Q: How does a binder grip a site where a proline and an alanine sit in a loop, with no side-chain hydrogen bonds to offer, beside strands that mix charged and greasy residues? The target is primosomal replication protein N from Betaproteobacteria, and the binder is a 94-residue minibinder.

Target: MNRLELEASVVEMGSLRYTPAGIPAIECTLTHAGSVLEAGTPRQIEFNISAVALGEIVEGVMALGLGQPVRLSGFLARKHRNSRTLVFHITALQEIGRD

Starting binder: GRMTTERPVTMPDGRRFLLTLVEDVSADASSATIRLYSLDANGEIAALTQEKTFDDLDFAREMFDMLAAFLRGELPPDADYFLDQVLFDDDDNQ

This is the structural model for those sequences.
């Protein structure tokens, strides 16, 4: 299984493009800030992560305002087969009312 | 000098494209640009859909052939994302 859920907001939105097969694609940079419990200790976690959306979810991603909190579901993959860089592939999103 | 290779391609679903490779070689620099154009019903260019310039001519030629093969349906479907990344270079933060 390769499934991640992340509460984040978009801090940089890329431009809409299309793959060679004509699938819409958009890249963005997500920022996360939150607290987690690790080994009984609360920890404050902040980071940015590169993300991409392909297909029908692209319209939803493009509609997000910068800084708008959302819950994202997706998976991690290498940017391309020879890359050491990981990218978060967004497959679903929902507006945050609660965790 | 400049060399141009043009390759019309029809996808299995009937969509038509013109794929071009333009190689520019000078005394001090070499570059190659891949362009993919969609074609309308009359065979005229409707839009430029992908464009990438490479410094490595051999790599550009390899990617040009791979893109053509993909569009002809000769490669697995997941090559779409591989080629998208190569052609749009999301890893290039220069």
């Amino acid at each position: 299984m390769n499934r991640l859920e992340l509460e984040a907001s978009v801090v940089e939105m890329g431009s809409l493009r299309y793959t060679p097969a004509g699938i819409p694609a958009i890249e963005c940079t997500l920022t996360h800030a939150g607290s987690v419990l690790e080994a009984g200790t609360p920890r404050q976690i902040e980071f940015n992560i590169s993300a991409v959306a392909l297909g029908e979810i692209v319209e939803g991603v493009m509609a997000l305002g910068l800084g708008q909190p959302v819950r994202l579901s997706g998976f991690l993959a290498r940017k391309h087969r020879n890359s050491r860089t990981l990218v978060f592939h967004i497959t679903a999103l929902q507006e945050i009312g609660r965790d | 000098g400049r060399m141009t290779t043009e390759r019309p391609v029809t996808m299995p679903d009937g969509r038509r494209f013109l794929l071009t490779l333009v190689e520019d070689v000078s005394a001090d620099a070499s570059s190659a640009t891949i362009r993919l154009y969609s074609l309308d019903a009359n065979g005229e260019i409707a839009a430029l859909t992908q464009e990438k310039t490479f410094d490595d001519l051999d790599f550009a030629r390899e990617m040009f052939d791979m893109l053509a093969a993909f569009l002809r349906g000769e490669l697995p479907p997941d090559a779409d994302y591989f080629l998208d990344q190569v052609l749009f270079d999301d890893d290039d933060n220069q």

A: Each edit to the binder is judged against the working design, the best variant so far. All structures and binding effects here are computed, and would need experiments to confirm them.

Q: The first round changes aspartate 84 to proline in helix 2. The aspartate makes a salt bridge with target Arg17 and rests against Thr19. Is the target predicted to be bound less tightly?

A: Yes, less tightly, so the start remains the working design. No reliable bound arrangement emerges. Proline removes the charge and probably also disturbs the helix.

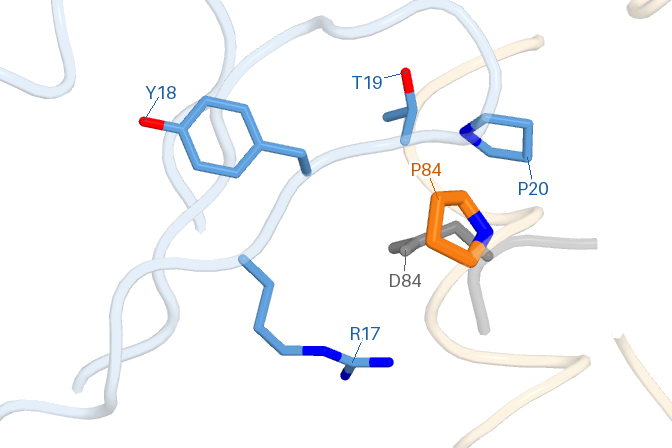
Aspartate 84 to proline near target Arg17 and Thr19, with the old side chain gray, the new one orange and target residues blue. Each close-up shows one of several predicted models, with close polar atoms joined by dashes; the text goes by what most predictions agree on, which may be fewer bonds.

Q: In strand 4, binder Gln50 hydrogen-bonds to the backbone of target Tyr18. Does glutamine 50 to tryptophan reduce the modelled hold?

A: Yes, the predicted hold is reduced, and glutamine stays. The variant cannot be placed confidently on the target. Perhaps the rigid ring fits poorly where a flexible chain reaches the backbone.

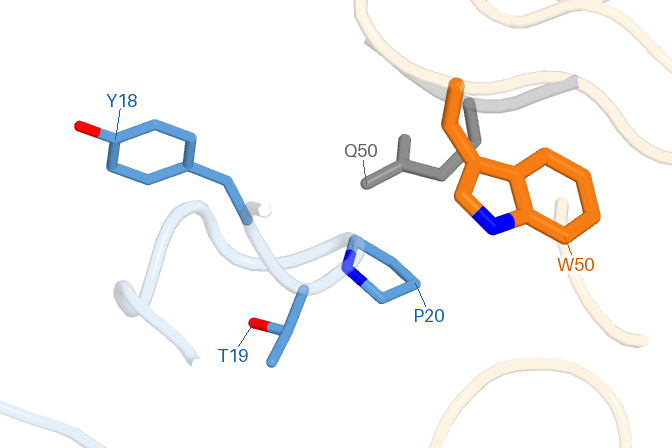
Glutamine 50 to tryptophan, laid onto the earlier design's pose, beside target Tyr18, Thr19 and Pro20.

Q: Binder Leu36, in strand 3, only grazes target Pro20. Does leucine 36 to glutamine give a tighter or looser binder in the predictions?

A: Far tighter, and this becomes the working design. Gln36 lies against Pro20 and hydrogen-bonds to its backbone. The amide likely satisfies a backbone carbonyl, which leucine cannot do.

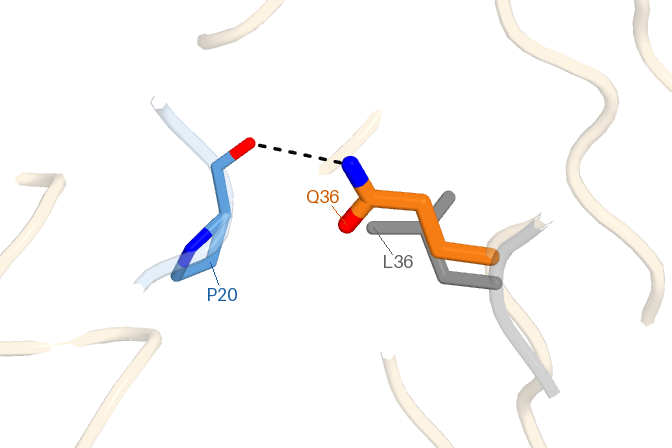
Leucine 36 to glutamine beside target Pro20.

Q: Binder Gln50 now touches target Pro20 as well as bonding to Tyr18. If built, would a glutamine 50 to lysine variant be expected to beat the working design?

A: Probably not; they come out about even, so glutamine stays. Lysine keeps the backbone bond, which may be what matters here, although it brings a positive charge near target Arg17.

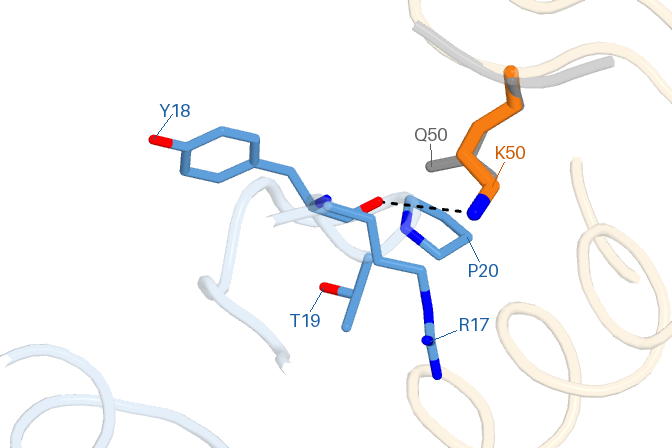
Glutamine 50 to lysine near target Arg17, Tyr18 and Pro20.

Q: The next round pairs arginine 15 to alanine, in strand 2, with tyrosine 81 to arginine, in helix 2. The original arginine bonds to the backbone of target Ala21; the tyrosine contacts target Leu54 and His89 and hydrogen-bonds to the latter. Is predicted binding weaker?

A: Yes, weaker, and neither edit is kept. Ala15 has no lasting contact. Arg81 retains Leu54 but loses His89 and approaches the like charge of target Arg17, while binder Asp84 picks up target Pro20. Lost bonds or repulsion could each be responsible.

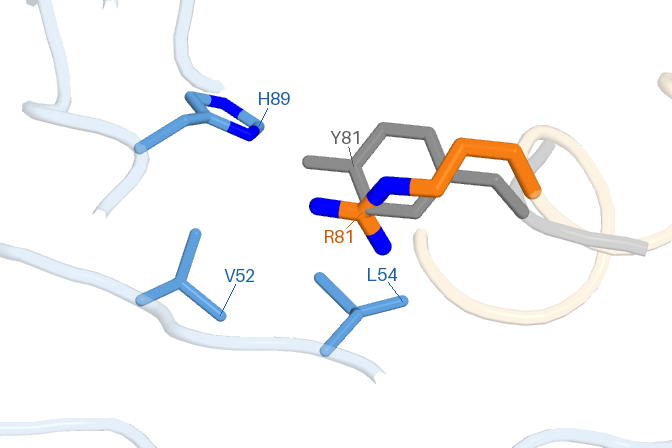
Tyrosine 81 to arginine near target Val52, Leu54 and His89.

Q: What about aspartate 84 to tyrosine, replacing the residue that pairs with target Arg17 and touches Thr19? Does the computed hold suffer?

A: No, it becomes firmer, and Tyr84 joins the working design. It lies against target Thr19 and Ala25 and hydrogen-bonds to Glu27. Binder Gln85 gains a bond to the backbone of target Lys79, while Gln50 leaves Pro20. A broad ring with a polar tip seems to suit these strands better than the salt bridge.

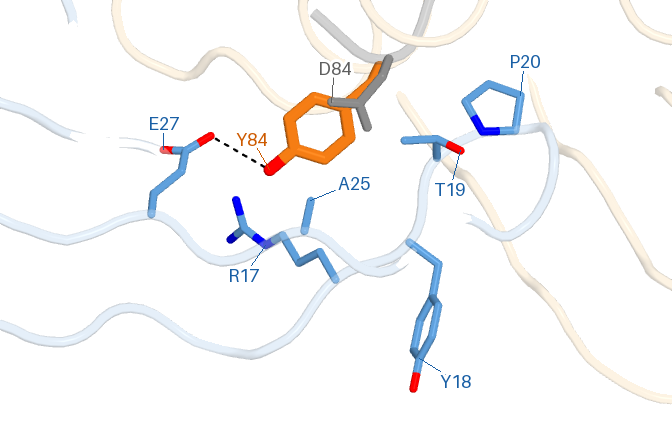
Aspartate 84 to tyrosine among target Arg17, Thr19, Ala25 and Glu27.

Q: Now leucine 67 to tyrosine, in helix 1, comes with aspartate 91 to glutamine, in a loop. The leucine touches target Pro20, and the aspartate forms a salt bridge with target Lys79. Tighter or looser?

A: Tighter, by prediction, and both are carried forward. Tyr67 still meets Pro20, now joined by binder Leu83 and Leu87, while Gln91 has no stable partner. Fuller enclosure of the proline is a plausible cause, though this round cannot separate the edits.

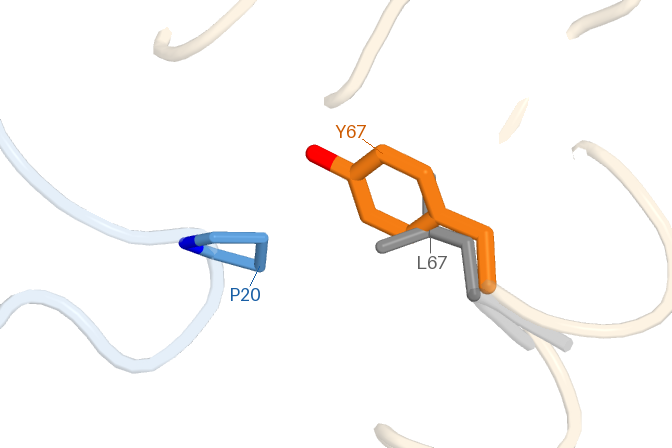
Leucine 67 to tyrosine beside target Pro20.

Q: Take arginine 15 to lysine with aspartate 80 to histidine. Both old residues bond to the backbone of target Ala21. Asp80, in helix 2, also bonds to target Thr19 and nestles against both. Would this variant be expected to win?

A: Probably not; it falls far short in the predictions and is dropped. With no trustworthy pose, neither edit can be singled out, but altering both partners of Ala21 may unseat the target's loop.

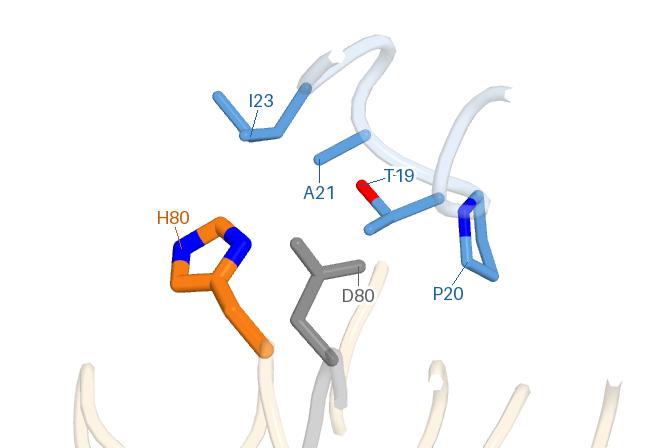
Aspartate 80 to histidine near target Thr19, Ala21 and Ile23.

Q: Binder Gln36 bonds to the backbone of target Pro20. Will glutamine 36 to methionine leave the target less tightly bound?

A: Yes, far less tightly in the model, so glutamine stays. Methionine only brushes Pro20, and binder Met11 loses target Ala21. Both greasy residues tried here trail glutamine, which points to the hydrogen bond.

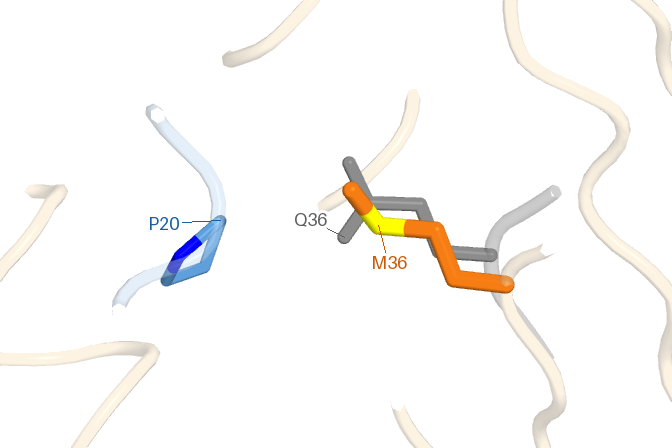
Glutamine 36 to methionine beside target Pro20.

Q: Binder Tyr67 leans on target Pro20, whereas Asp90, in a binder loop, has no consistent contact. Does tyrosine 67 to valine with aspartate 90 to glutamine reduce the hold?

A: Yes, the predicted hold drops sharply, and both are set aside. Neither new residue engages the target steadily, and binder Leu83 and Leu87 lose Pro20. Valine may be too short to complete the enclosure, although the loop edit could contribute.

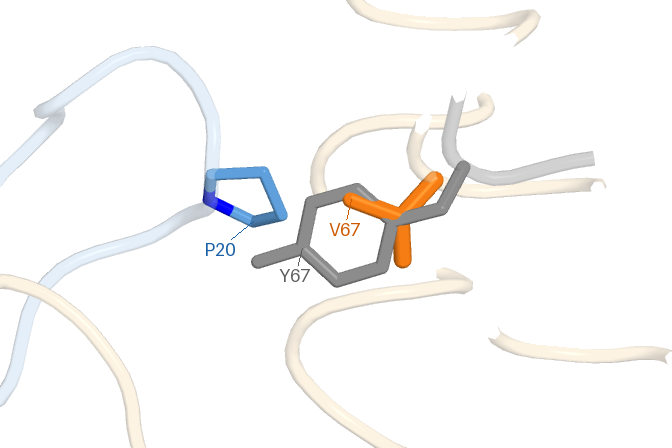
Tyrosine 67 to valine beside target Pro20.

Q: Another round combines serine 26 to aspartate with tyrosine 84 to aspartate. The serine, in a loop, has no regular partner; the tyrosine covers target Arg17, Thr19 and Ala25 and bonds to Glu27. Is the variant tighter or looser?

A: Far looser, as computed, and it is discarded. No dependable pose emerges. Losing the ring is a likely cause, but earlier designs dock with Asp84, so Asp26 or the other intervening edits may matter too.

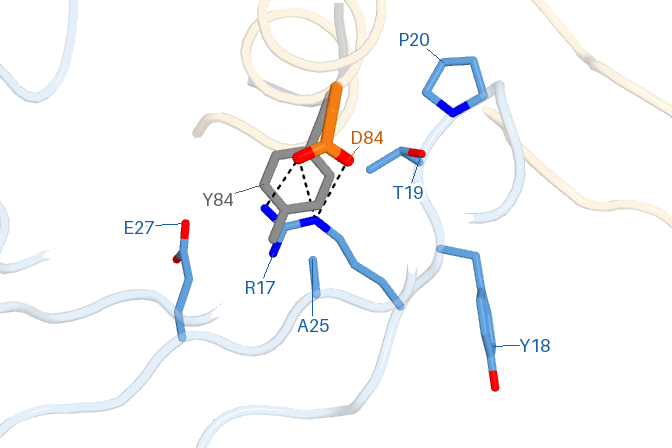
Tyrosine 84 to aspartate among target Arg17, Thr19, Ala25 and Glu27.

Q: Would tyrosine 67 to threonine alone, replacing the ring against target Pro20, beat the working design?

A: Probably not; it is predicted to fall short, so tyrosine stays. Threonine makes no sustained contact and binder Leu87 loses Pro20, although binder Asp92 gains a salt bridge with target Lys79. Like valine, threonine seems to lack the reach.

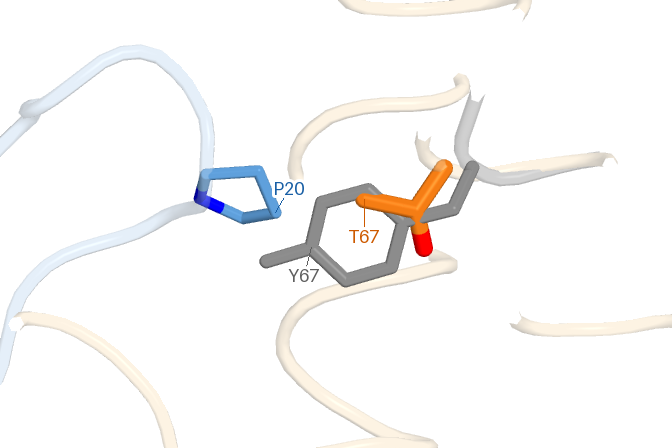
Tyrosine 67 to threonine beside target Pro20.

Q: Binder Arg15 bonds to the backbone of target Ala21. Is binding less tight after arginine 15 to glycine?

A: Yes, modelled binding is less tight, and arginine is retained. Gly15 keeps no contact with the target. The missing bond probably matters, and glycine may also loosen the binder's strand.

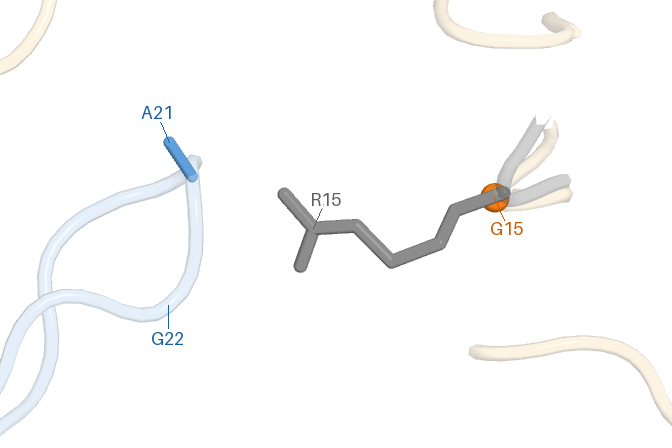
Arginine 15 to glycine near target Ala21 and Gly22.

Q: Suppose tyrosine 84 to aspartate comes with aspartate 89 to leucine. The tyrosine spans target Arg17, Thr19, Ala25 and Glu27, and Asp89, in a binder loop, touches target His80. Does the grip weaken?

A: Yes, the predicted grip weakens greatly, and neither is adopted. The binder's placement is uncertain. Both pairs that restore Asp84 fare badly, which suggests the ring matters without clearing the accompanying edits.

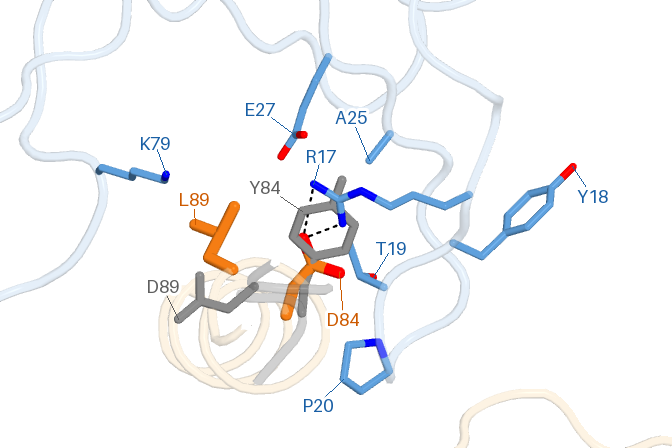
Tyrosine 84 to aspartate and aspartate 89 to leucine, with target Arg17, Thr19, Glu27 and Lys79.

Q: Binder Asp80 touches and hydrogen-bonds to both target Thr19 and Ala21. Is an aspartate 80 to glutamate variant tighter or looser?

A: Far looser in the predictions, so aspartate stays. Glutamate still bonds to Thr19 and now touches target Ile23, but it loses Ala21. Since the charge is unchanged, the extra carbon probably spoils the fit to the loop's backbone.

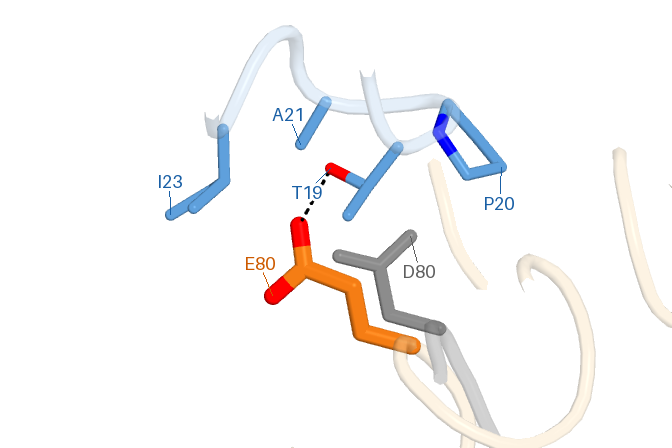
Aspartate 80 to glutamate near target Thr19, Ala21 and Ile23.

Q: Consider tyrosine 81 to arginine with tyrosine 84 to methionine. The first tyrosine sits against target Leu54 and His89, the second against Arg17, Thr19 and Ala25, with its bond to Glu27. Would the pair outdo the working design?

A: Probably not; predicted binding falls far short, and neither is kept. Arg81 hardly reaches Leu54, Met84 touches Thr19 and Leu54 without bonding to Glu27, and binder Phe88 picks up Ala25. Flexible chains may replace these rings poorly, though each edit's share is unknown.

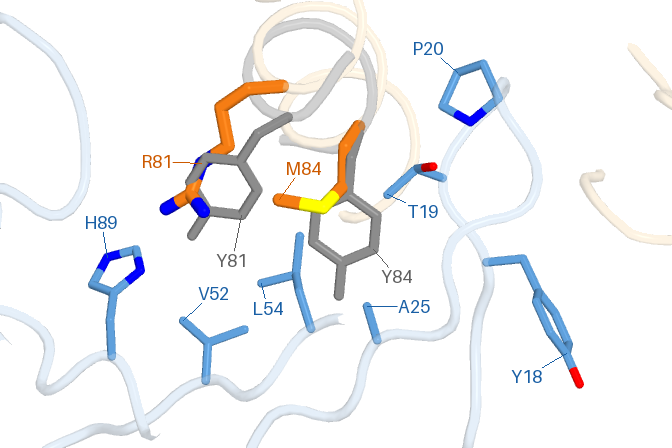
Tyrosine 84 to methionine and tyrosine 81 to arginine, with target Thr19, Ala25, Leu54 and His89.

Q: Which design ranks highest overall?

A: The one carrying leucine 36 to glutamine, leucine 67 to tyrosine, aspartate 84 to tyrosine and aspartate 91 to glutamine. It is predicted to bind far better than the start, with a confidently modelled interface.

Its sequence: GRMTTERPVTMPDGRRFLLTLVEDVSADASSATIRQYSLDANGEIAALTQEKTFDDLDFAREMFDMYAAFLRGELPPDADYFLYQVLFDDQDNQ

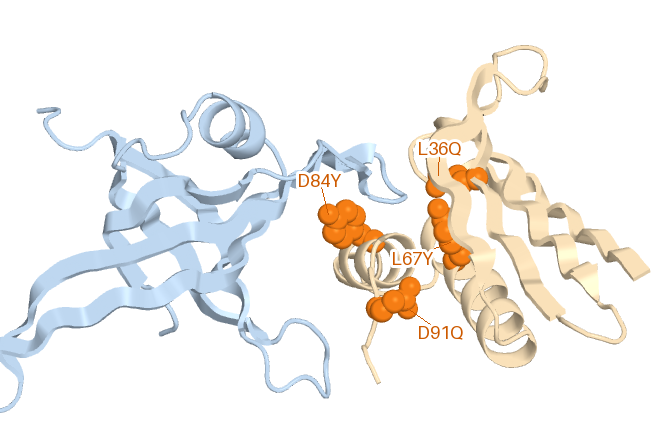
The whole final complex, with the target pale blue, the binder pale orange and side chains that differ from the start as orange spheres.

Q: What does this target want from a binder?

A: The predictions favor hydrogen bonds to the target's backbone from Tyr18 to Ala21, supplied by binder Arg15, Gln36, Gln50 and Asp80. Position 36 does best with an amide and position 80 with the shorter acid, while position 50 tolerates lysine.

They also favor surrounding target Pro20 with large hydrophobic side chains: binder Tyr67, supported by Phe70, Leu71, Leu83 and Leu87. Over the target's strands they prefer tyrosine at binder position 84 and perhaps at 81, which is only edited in pairs. The salt bridges from positions 84 and 91 appear dispensable.

They argue against greasy residues at 36, short ones at 67, glutamate at 80, tryptophan at 50, glycine at 15 and proline at 84.